# Design review: an antibody Fv against an ABC transporter ATP-binding protein

The target is an ABC transporter ATP-binding protein from Gammaproteobacteria, possibly a single domain of it. The site spans its N-terminal loop, neighbouring hydrophobic strand residues, a charged loop and one face of a helix that leads into an acidic stretch.

Target sequence: MPSPFLEIIELADGTVALRRPDEEGKPLLTIEFSEEARDFLQGNYVEVAKAMISTGMQMAGQIMEEDPDLEFDEHRVLH

Starting Fv: VH: EVKLLESGPGLVQPSQTLSLTCTVSGFSDTNVVDSWVRQPPGKGLEWIAAITSKGSTYYNSALKSRLSINRDTSKSQVFLKMNSLQTEDTAIYFCTRMVELRMYFYWGPGTMVTVSS VL: DIQMTQSPPSLSASLGDKVTITCQASQDVYFQLAWYQQKPGKAPRQLIRYINNLLLGTPSRFSGSGSGRDFSFSISNVASEDIASYYCLQLQSGMTFGAGTKLEIK

Numbering runs sequentially along each chain and follows no antibody scheme. All structures and outcomes here are computed rather than measured, so every judgement of binding is a prediction from scoring a modelled interface. Each candidate is built on, and compared with, the best design so far, called the baseline.

## 1. Light-chain position 91

The edit is light-chain leucine 91 to valine, in CDR-L3. The leucine rests against target Phe5, and its backbone hydrogen-bonds to target Ser3.

The candidate scores about level with the baseline and is not kept. Valine still meets Phe5, while the backbone bond to Ser3 passes to light-chain Gly94, which may compensate.

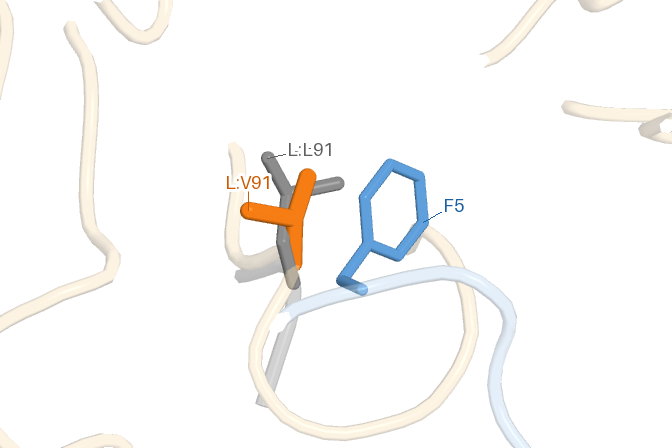
Light-chain leucine 91 to valine beside target Phe5, with the old side chain gray, the new one orange and the target blue. The close-ups each come from a single predicted structure, whose polar contacts are dashed; a bond that most other predictions lack is treated as absent in the text.

## 2. Heavy-chain positions 52 and 59, light-chain position 51

This candidate combines heavy-chain threonine 52 to tyrosine, heavy-chain tyrosine 59 to alanine and light-chain isoleucine 51 to glutamine. Thr52 touches target Pro4 and hydrogen-bonds to target Asp22, Tyr59 has no steady contact, and Ile51 lies against target Gln58.

The modelled interface deteriorates, and the baseline stands. The pose shifts: Tyr52 touches Pro4 and Asp22 without the hydrogen bond, and Gln51 only grazes Gln58. Either loss could matter, but the edits cannot be separated.

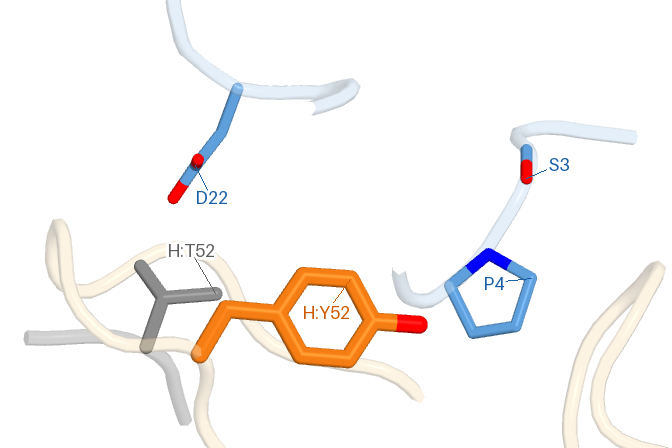
Heavy-chain threonine 52 to tyrosine, with target Ser3, Pro4 and Asp22.

## 3. Heavy-chain position 54

In CDR-H2, the edit is heavy-chain lysine 54 to arginine. The lysine lies along target Asp22 and Glu23.

This is expected to enhance affinity, and the candidate becomes the baseline. Arginine keeps those contacts and adds a salt bridge to Asp22. Its broad guanidinium group pairs well with a carboxylate, which probably outweighs the nearby positive charge of target Arg20.

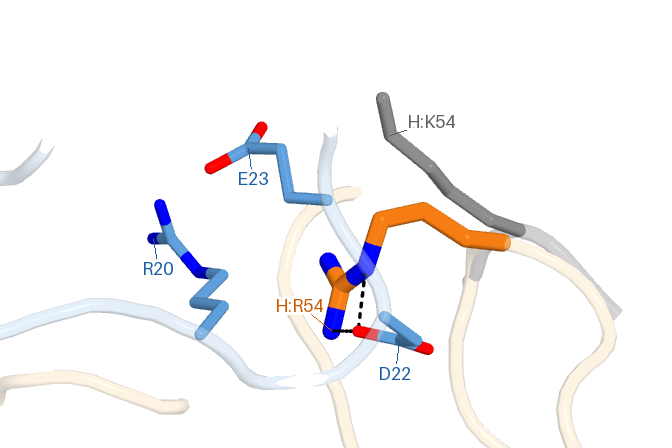
Heavy-chain lysine 54 to arginine, with target Arg20, Asp22 and Glu23 and the old binder laid onto the new pose.

## 4. Light-chain position 91

The edit is light-chain leucine 91 to methionine, replacing a residue that touches target Phe5 and bonds through its backbone to target Ser3.

The modelled interface is about as good as before, so leucine stays. Methionine preserves both interactions, suggesting that the position tolerates different hydrophobic side chains.

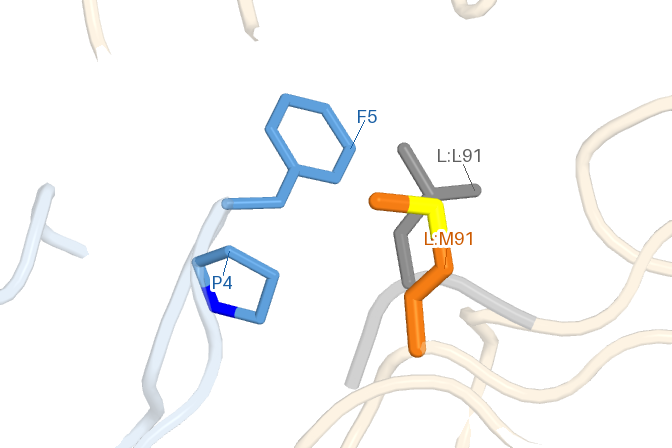
Light-chain leucine 91 to methionine, with target Pro4 and Phe5.

## 5. Heavy-chain position 102

In CDR-H3, the edit is heavy-chain arginine 102 to leucine. In this baseline the arginine leans on target Met64.

The candidate is inferior by the score and is dropped. Leucine reaches target Met64 and Pro68, but heavy-chain Glu100 and Leu101 lose touch with target Phe5. The loop may settle less well, and a positive charge probably suits the nearby acidic stretch better.

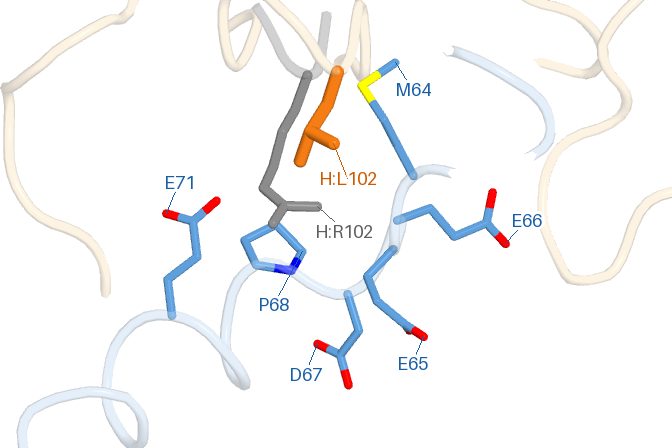
Heavy-chain arginine 102 to leucine, with target Met64 through Pro68 and Glu71.

## 6. Heavy-chain position 104, light-chain positions 52 and 91

The edits are heavy-chain tyrosine 104 to lysine, light-chain asparagine 52 to threonine and light-chain leucine 91 to methionine. Tyr104 has no persistent contact in this baseline, Asn52 hydrogen-bonds to target Gln58, and Leu91 engages target Ser3 and Phe5.

Predicted affinity is essentially unchanged, and none is adopted. Thr52 and Met91 reproduce the old contacts while Lys104 merely brushes target Glu71, which may explain the small effect.

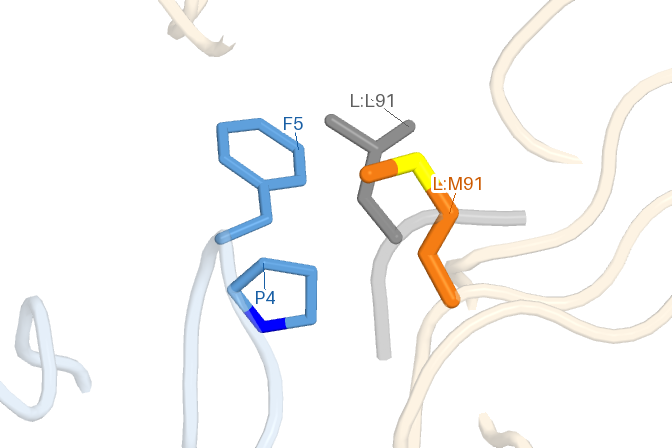
Light-chain leucine 91 to methionine, beside target Pro4 and Phe5.

## 7. Heavy-chain positions 98 and 104, light-chain position 52

Here heavy-chain methionine 98 to leucine joins heavy-chain tyrosine 104 to lysine and light-chain asparagine 52 to threonine. Met98 sits against target Phe5, Tyr104 lacks a steady partner, and Asn52 bonds to target Gln58.

The candidate scores below the baseline and is set aside. Leu98 and Thr52 retain those partners, and Lys104 forms salt bridges with target Asp67 and Asp69, but heavy-chain Glu100 and Leu101 come away from Phe5. Comparison with candidate 6 casts suspicion on the branched Leu98 without isolating it.

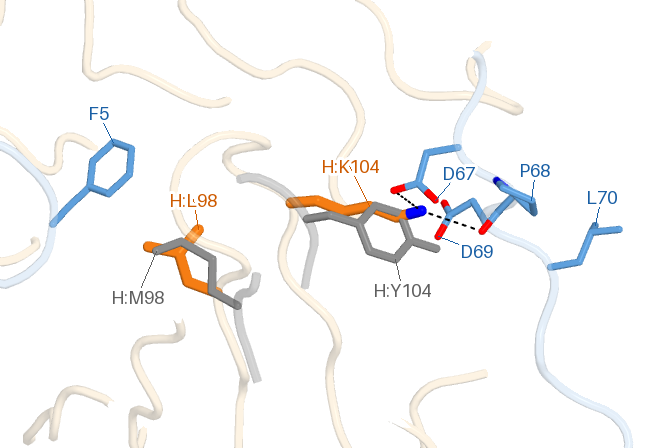
Heavy-chain tyrosine 104 to lysine and methionine 98 to leucine, with target Phe5 and Asp67 through Leu70.

## 8. Heavy-chain position 100

The edit is heavy-chain glutamate 100 to tryptophan, in CDR-H3. The glutamate touches target Phe5 and forms a salt bridge with target Arg20.

The result is expected to be a weaker binder, so glutamate remains. Tryptophan contacts target Phe5, Leu6 and Arg20 and hydrogen-bonds to the Pro4 backbone. However, the Arg20 salt bridge disappears, as does that between heavy-chain Arg54 and target Asp22. Added bulk apparently cannot replace this charge pairing.

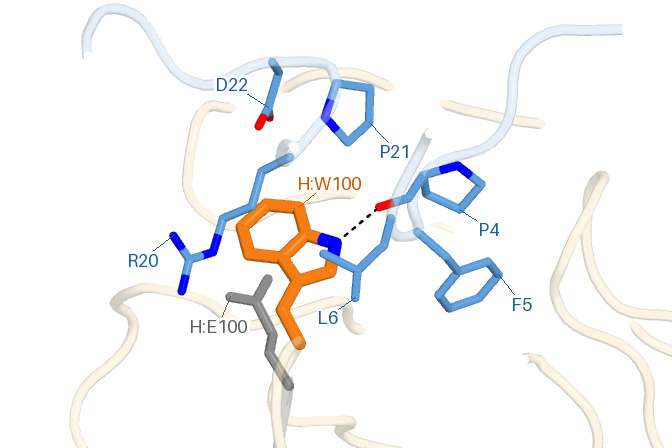
Heavy-chain glutamate 100 to tryptophan, with target Pro4 through Leu6 and Arg20 through Asp22.

## 9. Heavy-chain position 101

Also in CDR-H3, the edit is heavy-chain leucine 101 to phenylalanine. The leucine contacts target Phe5 and Leu6.

The modelled interface improves, and the edit is carried forward. The ring keeps those contacts and extends to target Arg20 and Leu28, while heavy-chain Asn31 gains a hydrogen bond to Arg20. The larger, flat side chain probably fills this mostly hydrophobic patch more completely.

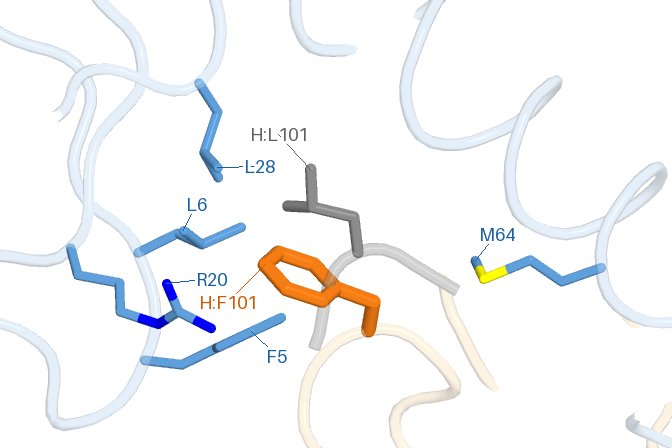
Heavy-chain leucine 101 to phenylalanine, with target Phe5, Leu6, Arg20, Leu28 and Met64.

## 10. Light-chain position 93

The edit is light-chain serine 93 to tyrosine, in CDR-L3. The serine hydrogen-bonds to the backbone of target Met1.

This is expected to reduce affinity and is not kept. Tyrosine loses the bond and only skims target Met1 and Ser3, and heavy-chain Tyr58 loses its bond to the Ser3 backbone. The ring likely carries the hydroxyl too far out to replace serine's.

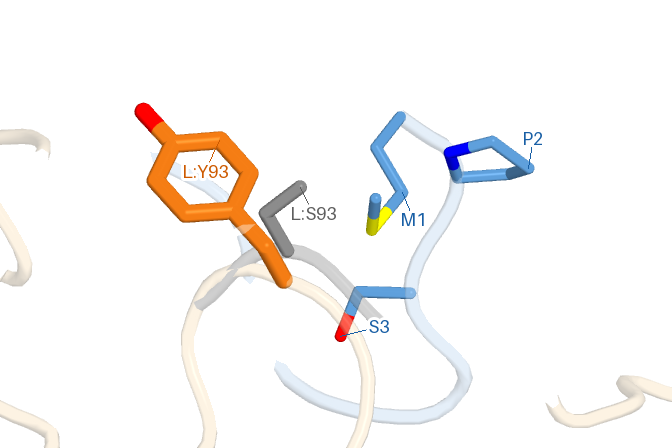
Light-chain serine 93 to tyrosine, with target Met1, Pro2 and Ser3.

## 11. Light-chain position 50

In CDR-L2, the edit is light-chain tyrosine 50 to tryptophan. The tyrosine lies on the target helix at Met57 and Gly61.

The candidate scores far below the baseline and is discarded. Tryptophan keeps these contacts and adds target Met64, but heavy-chain Asn31 and Tyr58 lose their hydrogen bonds to target Arg20 and Ser3. The larger ring may disturb how the Fv sits, though local contacts do not explain so large a drop.

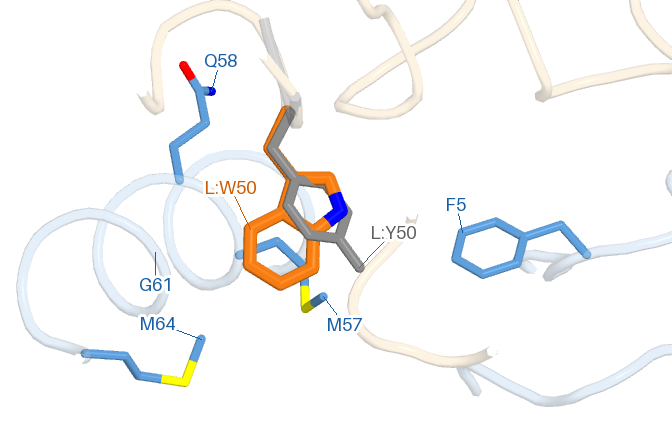
Light-chain tyrosine 50 to tryptophan, with target Phe5, Met57, Gln58, Gly61 and Met64.

## 12. Light-chain position 31

The edit is light-chain phenylalanine 31 to isoleucine, in CDR-L1. The ring contacts target Leu6, Ile8, Leu18, Ser54 and Met57.

The modelled interface deteriorates sharply, so phenylalanine stays. Isoleucine retains only Ser54, the pose shifts, and heavy-chain Phe101 leaves target Phe5 and Arg20. The ring seems to anchor the Fv between strands and helix, beyond the reach of a shorter, branched residue.

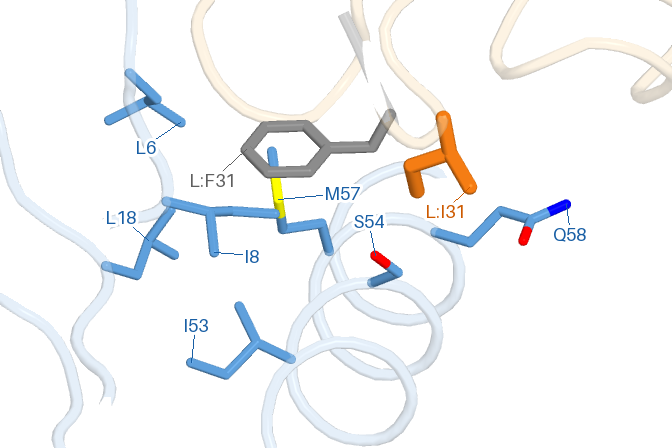
Light-chain phenylalanine 31 to isoleucine, with target residues including Leu6, Ile8, Leu18, Ser54 and Met57.

## 13. Heavy-chain position 103, light-chain positions 55 and 91

The edits are heavy-chain methionine 103 to phenylalanine, light-chain leucine 55 to alanine and light-chain leucine 91 to methionine. Met103 and Leu91 touch target Phe5, Leu91 also bonds to target Ser3, and Leu55 has no lasting contact.

The candidate is superior by the score, and all three edits enter the baseline. Phe103 and Met91 keep the old contacts, Met91 adds target Pro4, and Ala55 grazes target Glu65. Light-chain Tyr30 and Gln32 gain hydrogen bonds to target Ser54 and Ser3, respectively. A closer fit around the N-terminal loop is plausible, but no single edit can take the credit.

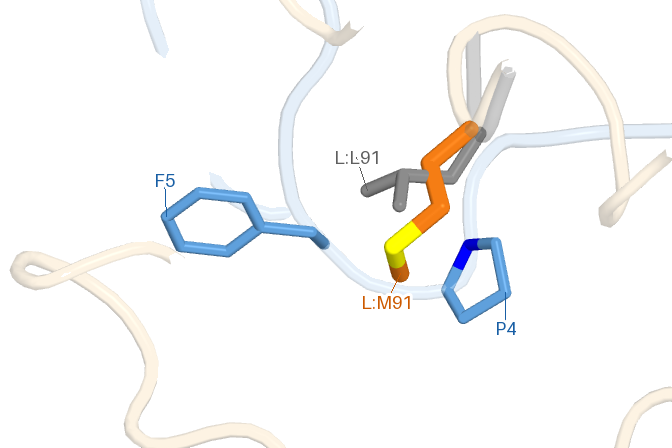
Light-chain leucine 91 to methionine, near target Pro4 and Phe5.

## 14. Heavy-chain position 54

The edit is heavy-chain arginine 54 to glycine. The arginine lies against target Arg20, Asp22 and Glu23, with a salt bridge to Asp22.

This candidate is expected to be a much weaker binder and is dropped. Glycine hardly reaches Asp22. Together with candidate 3, this suggests that the charged loop rewards both arginine's reach and its charge pairing.

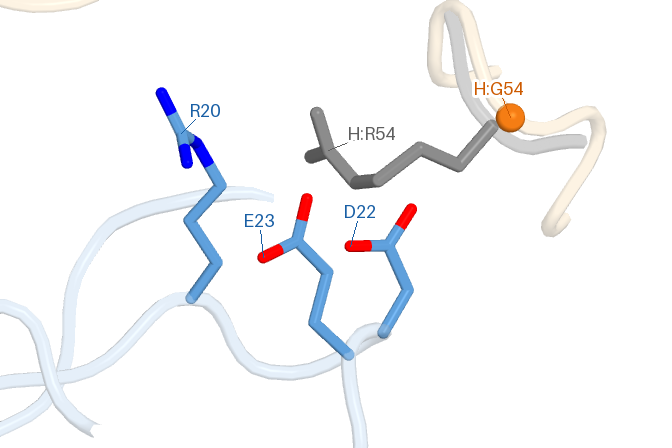
Heavy-chain arginine 54 to glycine, with target Arg20, Asp22 and Glu23.

## 15. Heavy-chain positions 98 and 101, light-chain position 93

This candidate combines heavy-chain methionine 98 to leucine, heavy-chain phenylalanine 101 to leucine and light-chain serine 93 to tyrosine. Met98 touches target Phe5, Phe101 now spans target Phe5, Leu6, Arg20, Leu28 and Met64, and Ser93 bonds to target Met1.

It scores below the baseline, which stands. Leu98 still meets Phe5, Leu101 keeps only Phe5 and Leu6, and Tyr93 loses the hydrogen bond. The losses agree with candidates 9 and 10, although each edit's share is unknown.

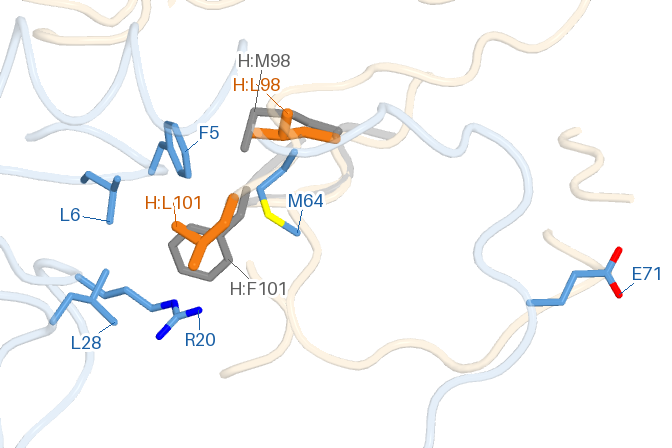
Heavy-chain phenylalanine 101 to leucine and methionine 98 to leucine, with target Phe5, Leu6, Arg20, Leu28, Met64 and Glu71.

## 16. Heavy-chain position 101, light-chain positions 52 and 56

Heavy-chain phenylalanine 101 to leucine comes with light-chain asparagine 52 to glutamine and light-chain leucine 56 to phenylalanine. Phe101 covers the patch around target Leu6 and Leu28, Asn52 bonds to target Gln58, and the Leu56 backbone bonds to target Glu65.

The combination is expected to reduce affinity greatly and is not adopted. Leu101 makes only glancing contacts, Gln52 keeps the Gln58 bond, and Phe56 trades the Glu65 bond for contact with target Pro68. Loosening in both CDR-H3 and CDR-L2 may be responsible.

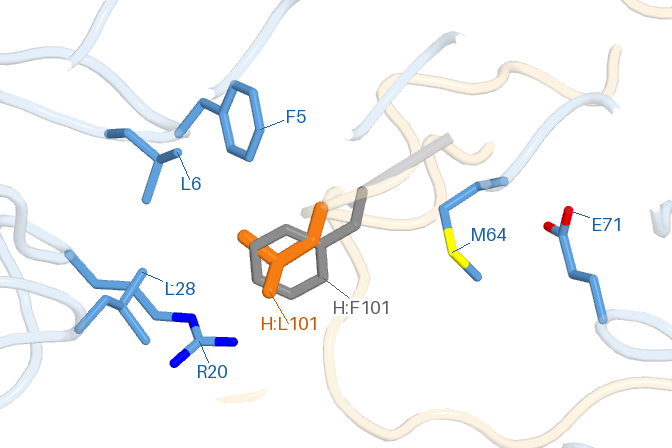
Heavy-chain phenylalanine 101 to leucine, with target Phe5, Leu6, Arg20, Leu28, Met64 and Glu71.

## 17. Heavy-chain position 101

The sole edit is heavy-chain phenylalanine 101 to leucine, replacing the ring that touches target Phe5, Leu6, Arg20, Leu28 and Met64.

The modelled interface deteriorates, and phenylalanine is retained. Leucine holds only Phe5, and heavy-chain Asn31 loses its bond to Arg20. This mirrors candidate 9 and supports the value of the ring's reach. The steeper fall in candidate 16 probably involves its light-chain edits too.

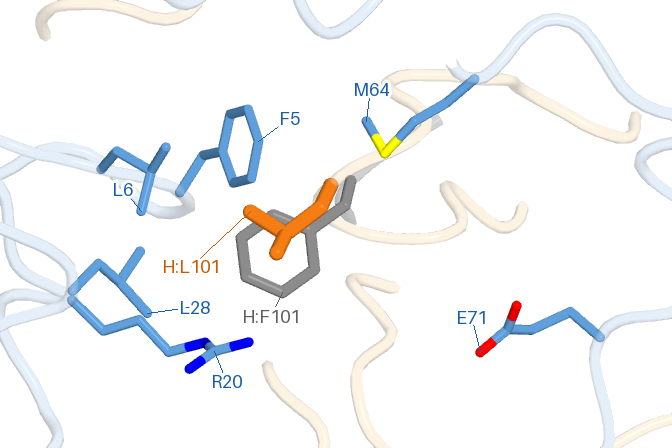
Heavy-chain phenylalanine 101 to leucine, beside target Phe5, Leu6, Arg20, Leu28, Met64 and Glu71.

## 18. Light-chain position 33

In CDR-L1, the edit is light-chain leucine 33 to phenylalanine. The leucine makes no consistent contact with the target.

The candidate scores on a par with the baseline and is not kept. Phenylalanine finds no steady target partner either, which likely explains the result.

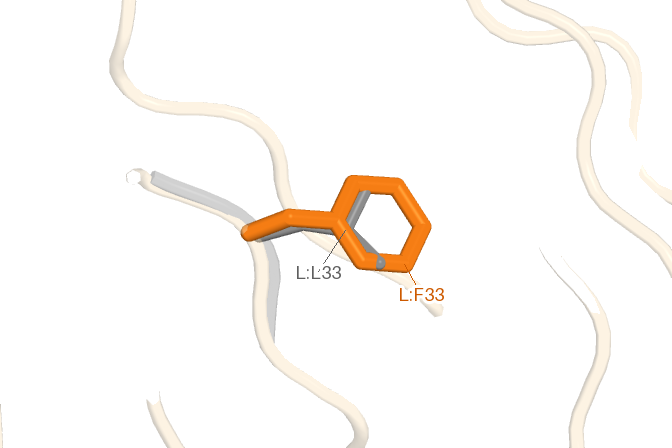
Light-chain leucine 33 to phenylalanine, with no target residue close enough to draw.

## The resulting design

Candidate 13 is the best overall and scores far above the starting Fv. It carries heavy-chain Arg54, Phe101 and Phe103 with light-chain Ala55 and Met91.

Final Fv: VH: EVKLLESGPGLVQPSQTLSLTCTVSGFSDTNVVDSWVRQPPGKGLEWIAAITSRGSTYYNSALKSRLSINRDTSKSQVFLKMNSLQTEDTAIYFCTRMVEFRFYFYWGPGTMVTVSS VL: DIQMTQSPPSLSASLGDKVTITCQASQDVYFQLAWYQQKPGKAPRQLIRYINNLALGTPSRFSGSGSGRDFSFSISNVASEDIASYYCLQMQSGMTFGAGTKLEIK

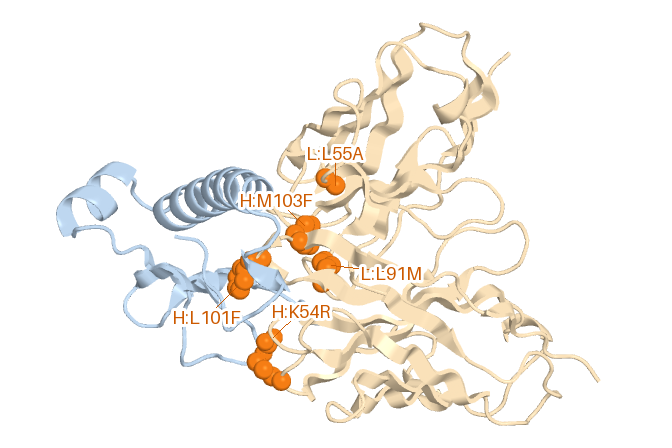
The final complex, with the target pale blue, the binder pale orange and side chains that differ from the start as orange spheres.

## What this target wants from a binder

The predictions favor aromatic rings of the appropriate size on the hydrophobic surface: light-chain Phe31 between strands and helix, heavy-chain Phe101 across target Leu6 and Leu28, and light-chain Tyr50 on target Met57 and Gly61. Target Phe5 is surrounded by hydrophobic side chains, including heavy-chain Met98 and Phe103 and light-chain position 91, which accepts leucine, valine or methionine.

At the charged regions they favor complementary partners: heavy-chain Arg54 for target Asp22, heavy-chain Glu100 for target Arg20, and heavy-chain Arg102, which pairs with target Glu65 in the final model. A small hydrogen-bonding residue at light-chain 93 suits the target's N-terminus.

The models argue against shrinking light-chain Phe31 or heavy-chain Phe101, enlarging light-chain Tyr50 or Ser93, and replacing the charged partners with neutral residues. Extra contact at an edited position is a poor guide by itself, since it can come with losses elsewhere and lower predicted affinity.